Designing a nanobody against phosphoribosyl-AMP cyclohydrolase

The nanobody covers a surface of phosphoribosyl-AMP cyclohydrolase where a helix, neighbouring strands and the N-terminal loop meet, with hydrophobic side chains lying among lysines and glutamates. All structures and binding changes here are computed, and none has been checked by measurement.

Target: MFCNLSPMIDFDALKSEKGLILAVVQDQLSREVLMCAYMNREALEKTVETGITHFWSRSRQQLWKKGETSGHVQKVKEIRVDCDMDSLLLLVEQVGGACHMGYRSCFYRNLEGEVVGEKVFEPDEVYKS

Starting binder: EVQLVESGGGTVQPGGSLRLSCEVSGTSVDDVALGWDRQAPGKQRELVATIPRDGGKYYADSVKGRFAISRDKDKNTVYLEMNNLKPEDTAVYYCDVSWFNPRTGRFIESWGQGTQVTVSS

Backbone model:
């Protein structure tokens, strides 16, 4: 049995804002930034515990397990903290696409609104209403 | 030291079924996150199925509804039931276990040498 010590993953050691910390999610192989989302204490603890990214949805006021319905999970390989201790970098193996619109990355448009990202699935085929 | 030995691969016709097994030693299957990855020639290794430590079961789109991951604590073994196999399922299948190292912030993974699955008409 492995002893799970968490000295640097203590949420209280992070500089959160109203209980939330920004998490940047990056593809561990391509280095592409896939998405950003907020984590509260529970989301971070669940992410560490399970190895699959979890976030906090401010609009729904609940934990959000990324890929739970679609299967497009983000398997975490490494968690880093920025120099100010106020954001996290999660290096992940992304199944499918991070964006519900079908793109590999949520950052698929430039400032002119043009699609510059890779589409990797059709939303109607993955999400059932 | 954690060691994983995959077995149960082979050649089947399209529509066939196989059950992969992964015997784990050095840790309990209840104490780690479990998974199956695959790699076809010339392609990136991809996650096929996983059981995180909370017991949920997650699958890639391409196998959802056809594959089932499970574990057996008494045999300390992870399984992948593969049904309705298709030519695109042809790959080397790797079992893995992983756990978090809070000192480094990295998930430590152990994986086996793999077992070949070939689906051909």

Numbering is sequential along each chain, with no antibody scheme. Substitutions are made in the template, the best binder so far.

1. Problem: Binder Asp54 touches target Thr50 and Lys65, Tyr58 meets target Val73, and Phe100 rests on target Ile9 and Val48. Would Asp54Glu+Tyr58Trp+Phe100Asp bind more weakly than the template, or more strongly? Solution: Much more weakly, by prediction, so the template stays. No reliable pose emerges, but a carboxylate probably suits Phe100's hydrophobic site poorly.

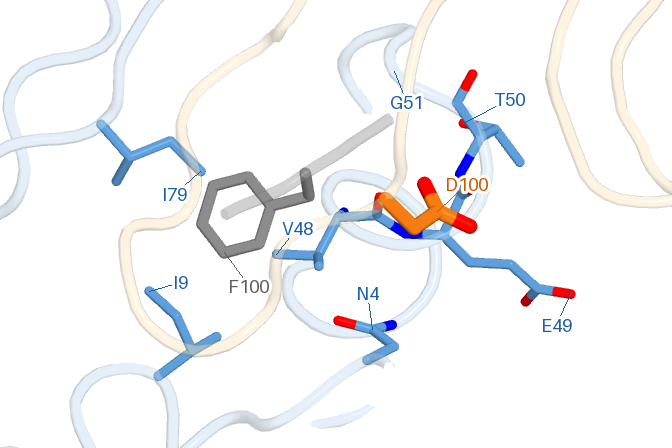
Phe100Asp is overlaid on the template's pose, old side chain gray and new orange, with target residues including Ile9 and Val48 blue. The close-ups each come from a single predicted structure, whose polar contacts are dashed; the text goes by what most predictions agree on, which may be fewer bonds.

2. Problem: Binder Ala33 in CDR1 has no steady contact, and Asp96 in CDR3 pairs with target Lys75. Is Ala33Ile+Asp96Asn beneficial, detrimental or neutral? Solution: Beneficial, as computed; it becomes the template. Ile33 reaches target Thr50, Asn96 hydrogen-bonds to target Lys75, and binder Arg53 settles against target Glu49 and Thr50. Added packing on the helix may explain the gain.

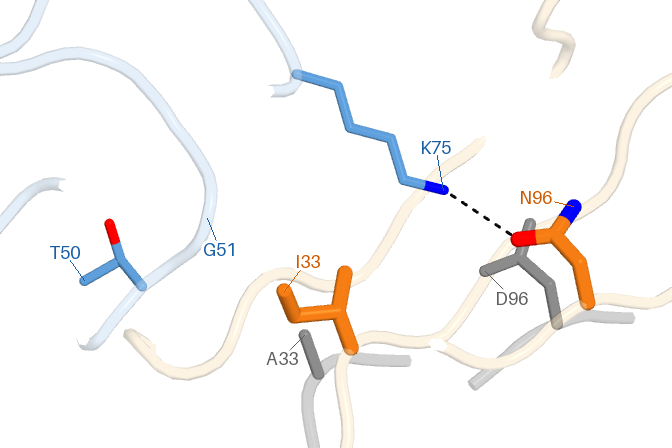
Ala33Ile+Asp96Asn appears with target Thr50 and Lys75.

3. Problem: Binder Asp54 pairs with target Lys65, Tyr59 grazes target Gly71 and Val95, and Phe107 nestles among target Val48, Gly51, Val76 and Lys77. Is binding preserved in Asp54Asn+Tyr59His+Phe107Pro? Solution: No, predicted binding falls sharply. The pose is uncertain, but proline lacks both the aromatic ring and the amide hydrogen, probably disrupting position 107's packing and backbone bonding with target Lys77.

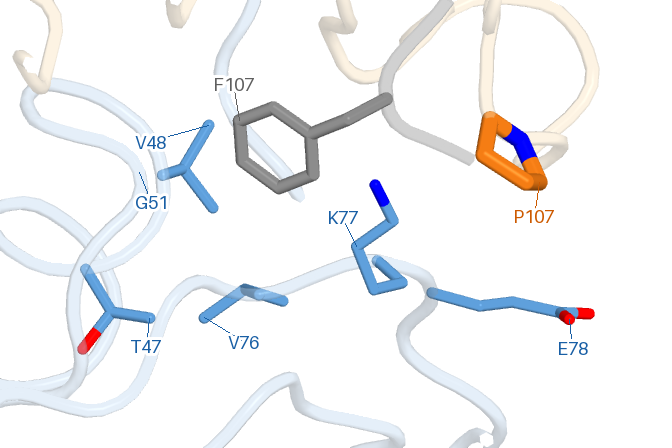
Phe107Pro appears with target Val48, Val76 and Lys77.

4. Problem: Binder Pro52 touches target Ile52, and Phe107 occupies its largely nonpolar site. Would you keep Pro52Val+Phe107Glu or drop it? Solution: Drop it; modelled binding suffers badly. Val52 retains its contact, and Glu107 forms salt bridges with target Lys75 and Lys77, which apparently cannot replace the ring's packing. Binder Arg53 also leaves the helix.

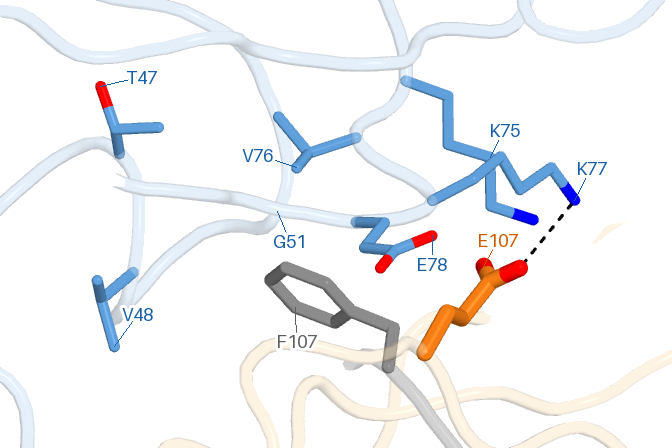
Phe107Glu appears with target Val48, Lys75 and Lys77.

5. Problem: Binder Tyr58 lies against target Ile52, Gly71 and Val73, while Gly105 and Phe107 make backbone bonds with target Ile79 and Lys77. True or false: Tyr58His+Gly105Pro+Phe107Tyr costs binding. Solution: True, a large loss is predicted. Those contacts persist and Tyr107 hydrogen-bonds to the backbone of target Thr47 and Val48, but the pose shifts and binder Leu47 and Pro52 lose packing. Accommodating the hydroxyl or proline may displace the binder.

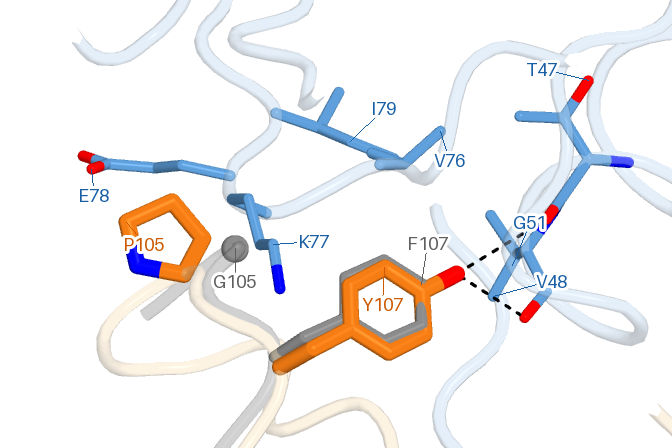
Gly105Pro+Phe107Tyr appears with target Thr47, Val48 and Ile79.

6. Problem: Binder Ser98 skims target Lys75, while Tyr58 and Phe107 cover hydrophobic patches. Would Tyr58Lys+Ser98Arg+Phe107Leu make binding weaker or stronger? Solution: Far weaker is the prediction. Without a dependable pose, lost aromatic packing and repulsion from target Lys75 are only plausible causes.

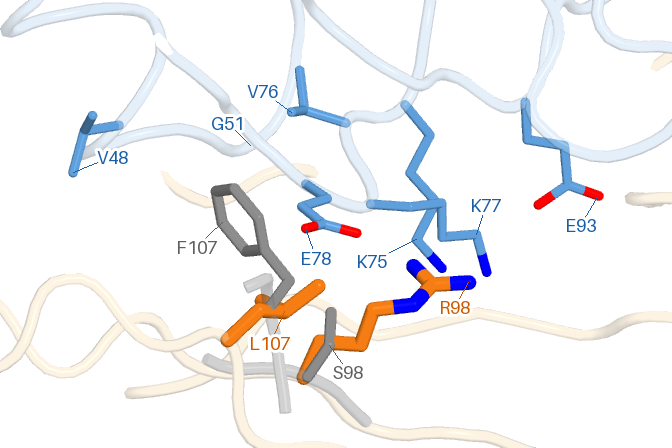
Ser98Arg+Phe107Leu is overlaid on the template's pose near target Val48 and Lys75.

7. Problem: Binder Ile33 rests on target Thr50, and Gly56 in CDR2 has no consistent partner. Label Ile33Ala+Gly56Ser beneficial, detrimental or neutral. Solution: Beneficial in the model, making this the template. Ala33 only grazes target Thr50, but Ser56 hydrogen-bonds to target Lys65 and binder Tyr58 reaches target Glu68. These gains may outweigh the reduced helix contact.

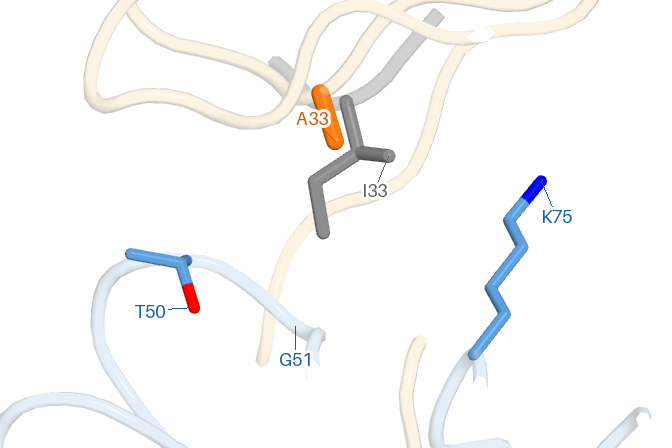
Ile33Ala appears with target Thr50 and Gly51.

8. Problem: Binder Ala33 brushes target Thr50, Leu34 has no steady contact, and Pro52 leans on target Thr50 and Ile52. Is binding preserved in Ala33Ile+Leu34Val+Pro52Gly? Solution: Preserved and improved, by prediction; this becomes the template. Ile33 meets target Glu49 and Thr50, which Gly52 only skims, and Val34 still lacks a partner. Binder Arg53 and Tyr58 bond to the backbones of target Glu49 and Gly71, respectively. Binder Asp54 and Ser56 release target Lys65, and Asp54 pairs with target Lys46. Glycine's flexibility may let CDR2 resettle along the helix.

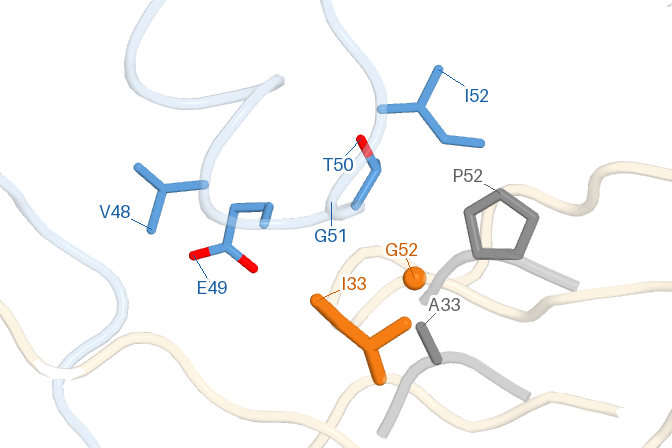
Ala33Ile+Pro52Gly appears with target Glu49, Thr50 and Ile52.

9. Problem: Binder Gly105 bonds to the backbone of target Ile79, and Glu109 pairs with target Lys75 and Lys77. Would you keep Gly105Lys+Glu109Arg or drop it? Solution: Drop it; computed binding suffers greatly. Lys105 keeps the backbone bond, but Arg109 puts positive charge beside the lysines, probably turning attraction into repulsion.

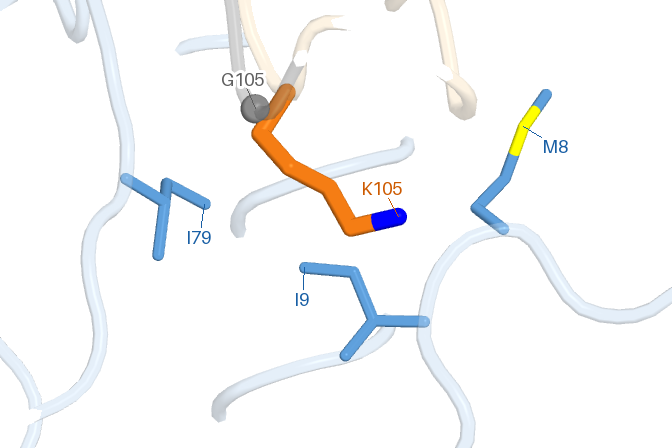
Gly105Lys appears with target Met8, Ile9 and Ile79.

10. Problem: Binder Asp31 has no regular partner, binder Thr50 grazes target Ile52, and Phe107 sits between the target's helix and strand. True or false: Asp31Ser+Thr50Pro+Phe107Pro costs binding. Solution: True, the expected loss is large. No trustworthy pose results, and removing the aromatic ring is again a likely contributor.

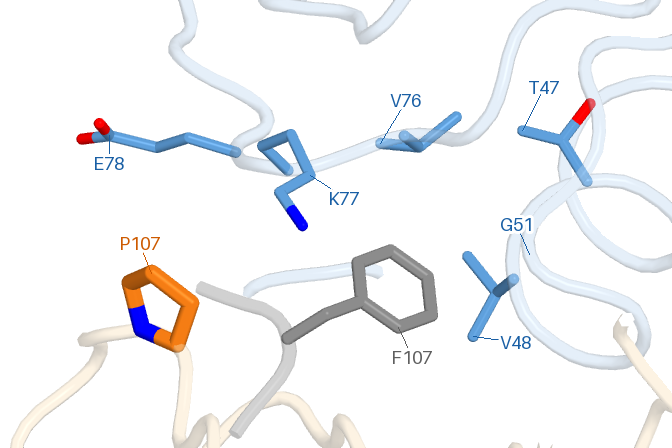
Phe107Pro appears with target Val48, Gly51 and Lys77.

11. Problem: Binder Asp54 pairs with target Lys46, and Phe100 covers target Ile9, Val48 and Ile79. Would Asp54Ser+Phe100Ser bind more weakly or more strongly? Solution: Much more weakly, the model suggests. Ser54 hydrogen-bonds to target Glu49, while Ser100 scarcely reaches target Val48. The serines probably cannot compensate for the lost salt bridge and hydrophobic cover.

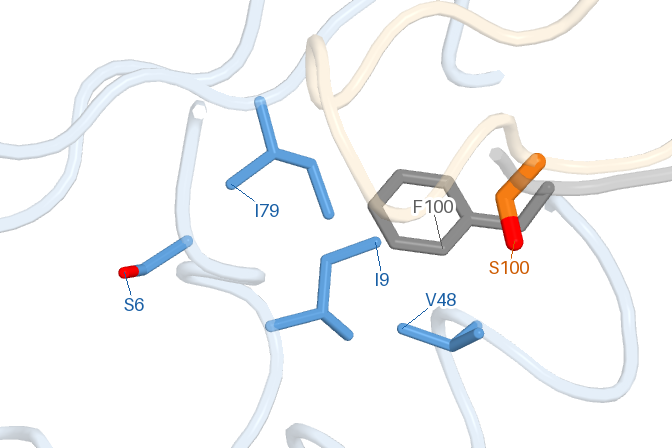
Phe100Ser appears with target Ile9, Val48 and Ile79.

12. Problem: Binder Ile33 lies against target Glu49 and Thr50, while Ser56 and Lys57 brush target Lys65. Is Ile33Leu+Ser56Gly+Lys57Ile beneficial, detrimental or neutral? Solution: Detrimental, as predicted. Leu33 retains only target Thr50, Gly56 loses contact, and Ile57 remains peripheral. Leucine's branching may fit the helix less well.

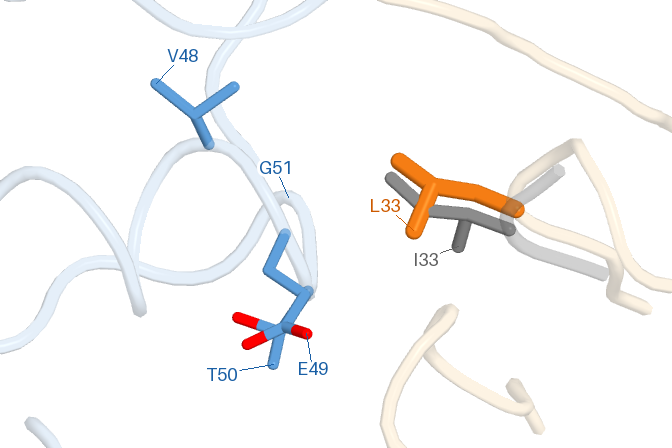
Ile33Leu appears with target Glu49 and Thr50.

13. Problem: Binder Phe100 covers its hydrophobic patch, and Gly105 bonds to target Ile79. Is binding preserved in Phe100Leu+Gly105Ile? Solution: No, modelled binding is greatly reduced. Ile105 keeps the bond and adds packing against target Ile9 and Ile79, but Leu100 merely grazes target Met8 and Val48. Hydrophobicity without the ring's reach seems insufficient.

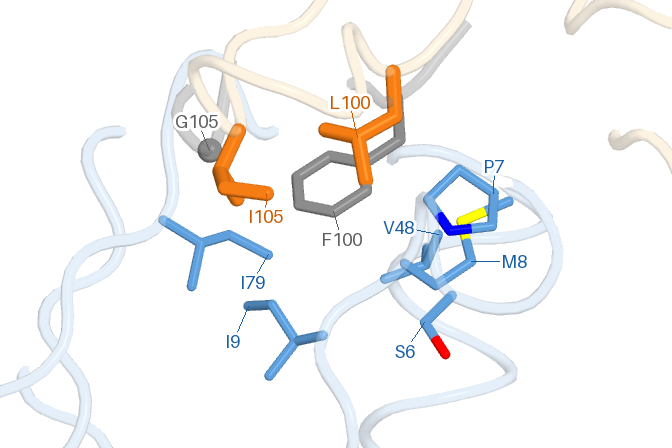
Phe100Leu+Gly105Ile appears with target Ile9, Val48 and Ile79.

14. Problem: Binder Asp31 lacks a steady contact, and Glu109 bridges target Lys75 and Lys77. Would you keep Asp31Glu+Glu109Tyr or drop it? Solution: Drop it; predicted binding suffers. Glu31 finds no partner. Tyr109 lies on target Lys77 and bonds to the backbone of target Val76, apparently a poor exchange for charge pairing.

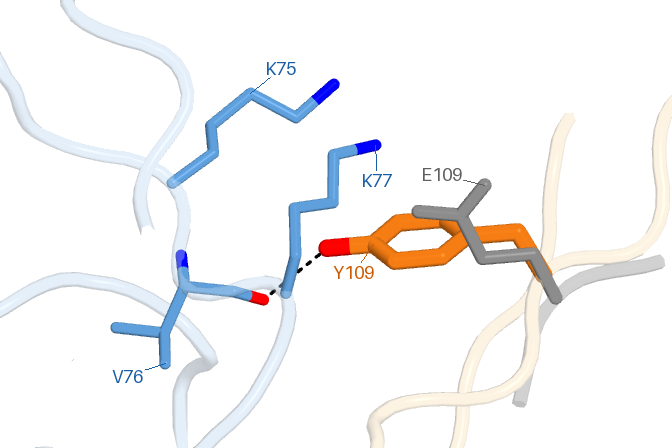
Glu109Tyr appears with target Lys75, Val76 and Lys77.

15. Problem: Binder Tyr58 hydrogen-bonds to target Gly71, and Glu109 pairs with the target lysines. True or false: Tyr58Phe+Glu109Asn costs binding. Solution: True, a loss is computed. Phe58 keeps the packing without the hydrogen bond, and Asn109 hardly reaches target Lys77. Either polar loss could be responsible.

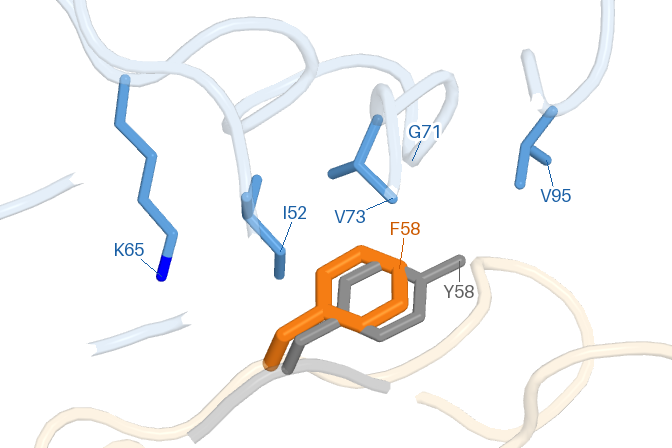
Tyr58Phe appears with target Ile52, Gly71 and Val73.

16. Problem: Binder Thr27 has no stable contact, Gly52 skims target Glu49 and Thr50, and Gly105 bonds to target Ile79. Would Thr27Asp+Gly52Leu+Gly105Leu make binding weaker or stronger? Solution: Far weaker, by prediction. Asp27 stays unengaged and the leucines press against the glycines' former partners. The pose shifts, and binder Ile33, Arg53 and Asp54 lose helix contacts, suggesting crowding.

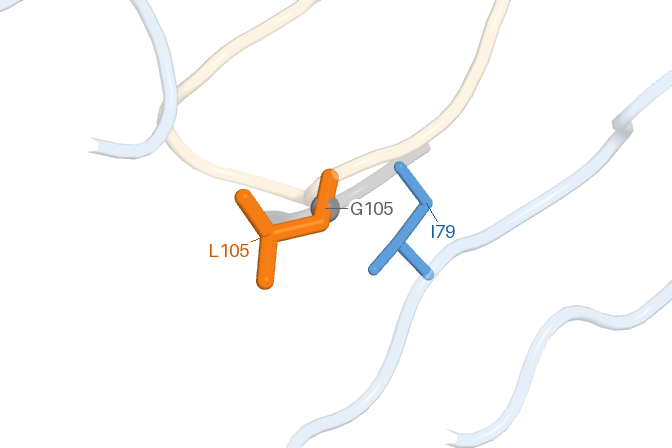
Gly105Leu appears with target Ile79.

17. Problem: Binder Gly52 brushes the helix, Phe100 covers its patch, and Arg106 pairs with target Glu78. Label Gly52His+Phe100Ala+Arg106Phe beneficial, detrimental or neutral. Solution: Strongly detrimental in the model. His52 meets target Thr50 and Ile52, but Ala100 makes little contact and Phe106 touches target Glu78 without a salt bridge. These losses probably outweigh the new packing.

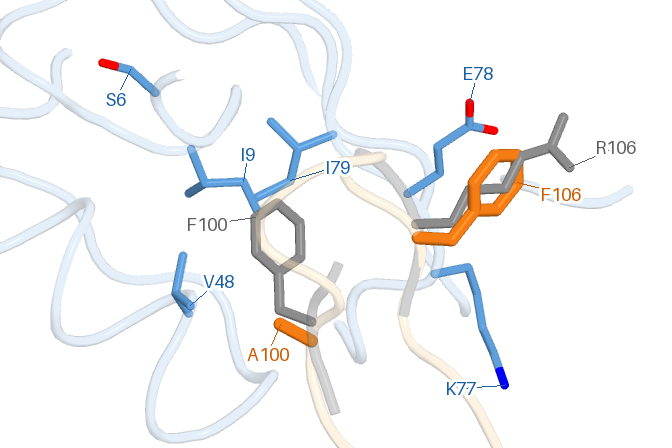
Phe100Ala+Arg106Phe appears with target Ile9, Val48 and Glu78.

The best design is variant 8, predicted to bind far better than the start and with a confidently modelled interface. It carries Ala33Ile+Leu34Val+Pro52Gly+Gly56Ser+Asp96Asn.

Final binder: EVQLVESGGGTVQPGGSLRLSCEVSGTSVDDVIVGWDRQAPGKQRELVATIGRDGSKYYADSVKGRFAISRDKDKNTVYLEMNNLKPEDTAVYYCNVSWFNPRTGRFIESWGQGTQVTVSS

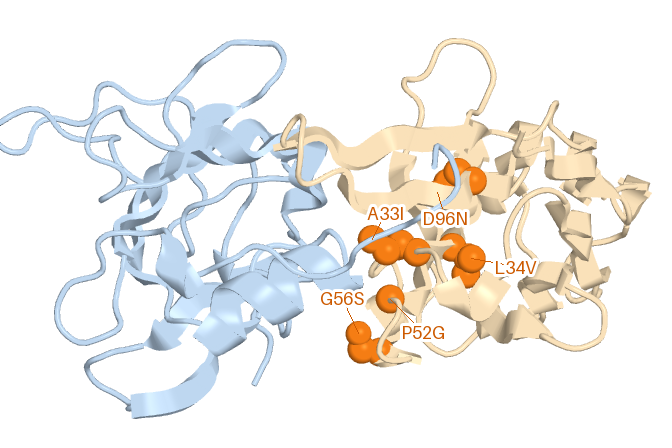
The final complex shows the target pale blue and the binder pale orange, with side chains that differ from the start as orange spheres.

No substitution is tested alone, so each position's preference is an inference. In binder CDR3, the predictions favor phenylalanine at 100 and 107 for the hydrophobic surface around target Val48, with backbone bonds from Gly105 and Phe107 to the target strand. They also favor complementary charges: Glu109 beside target Lys75 and Lys77, and Arg106 beside target Glu78.

In the binder's other loops, they favor Ile33 combined with a small Gly52 against the helix, an acidic Asp54 near a target lysine, and Tyr58 with both ring and hydroxyl. They disfavor replacing either phenylalanine, even with leucine, removing or reversing the charge at 109, and adding bulk at 52 or 105.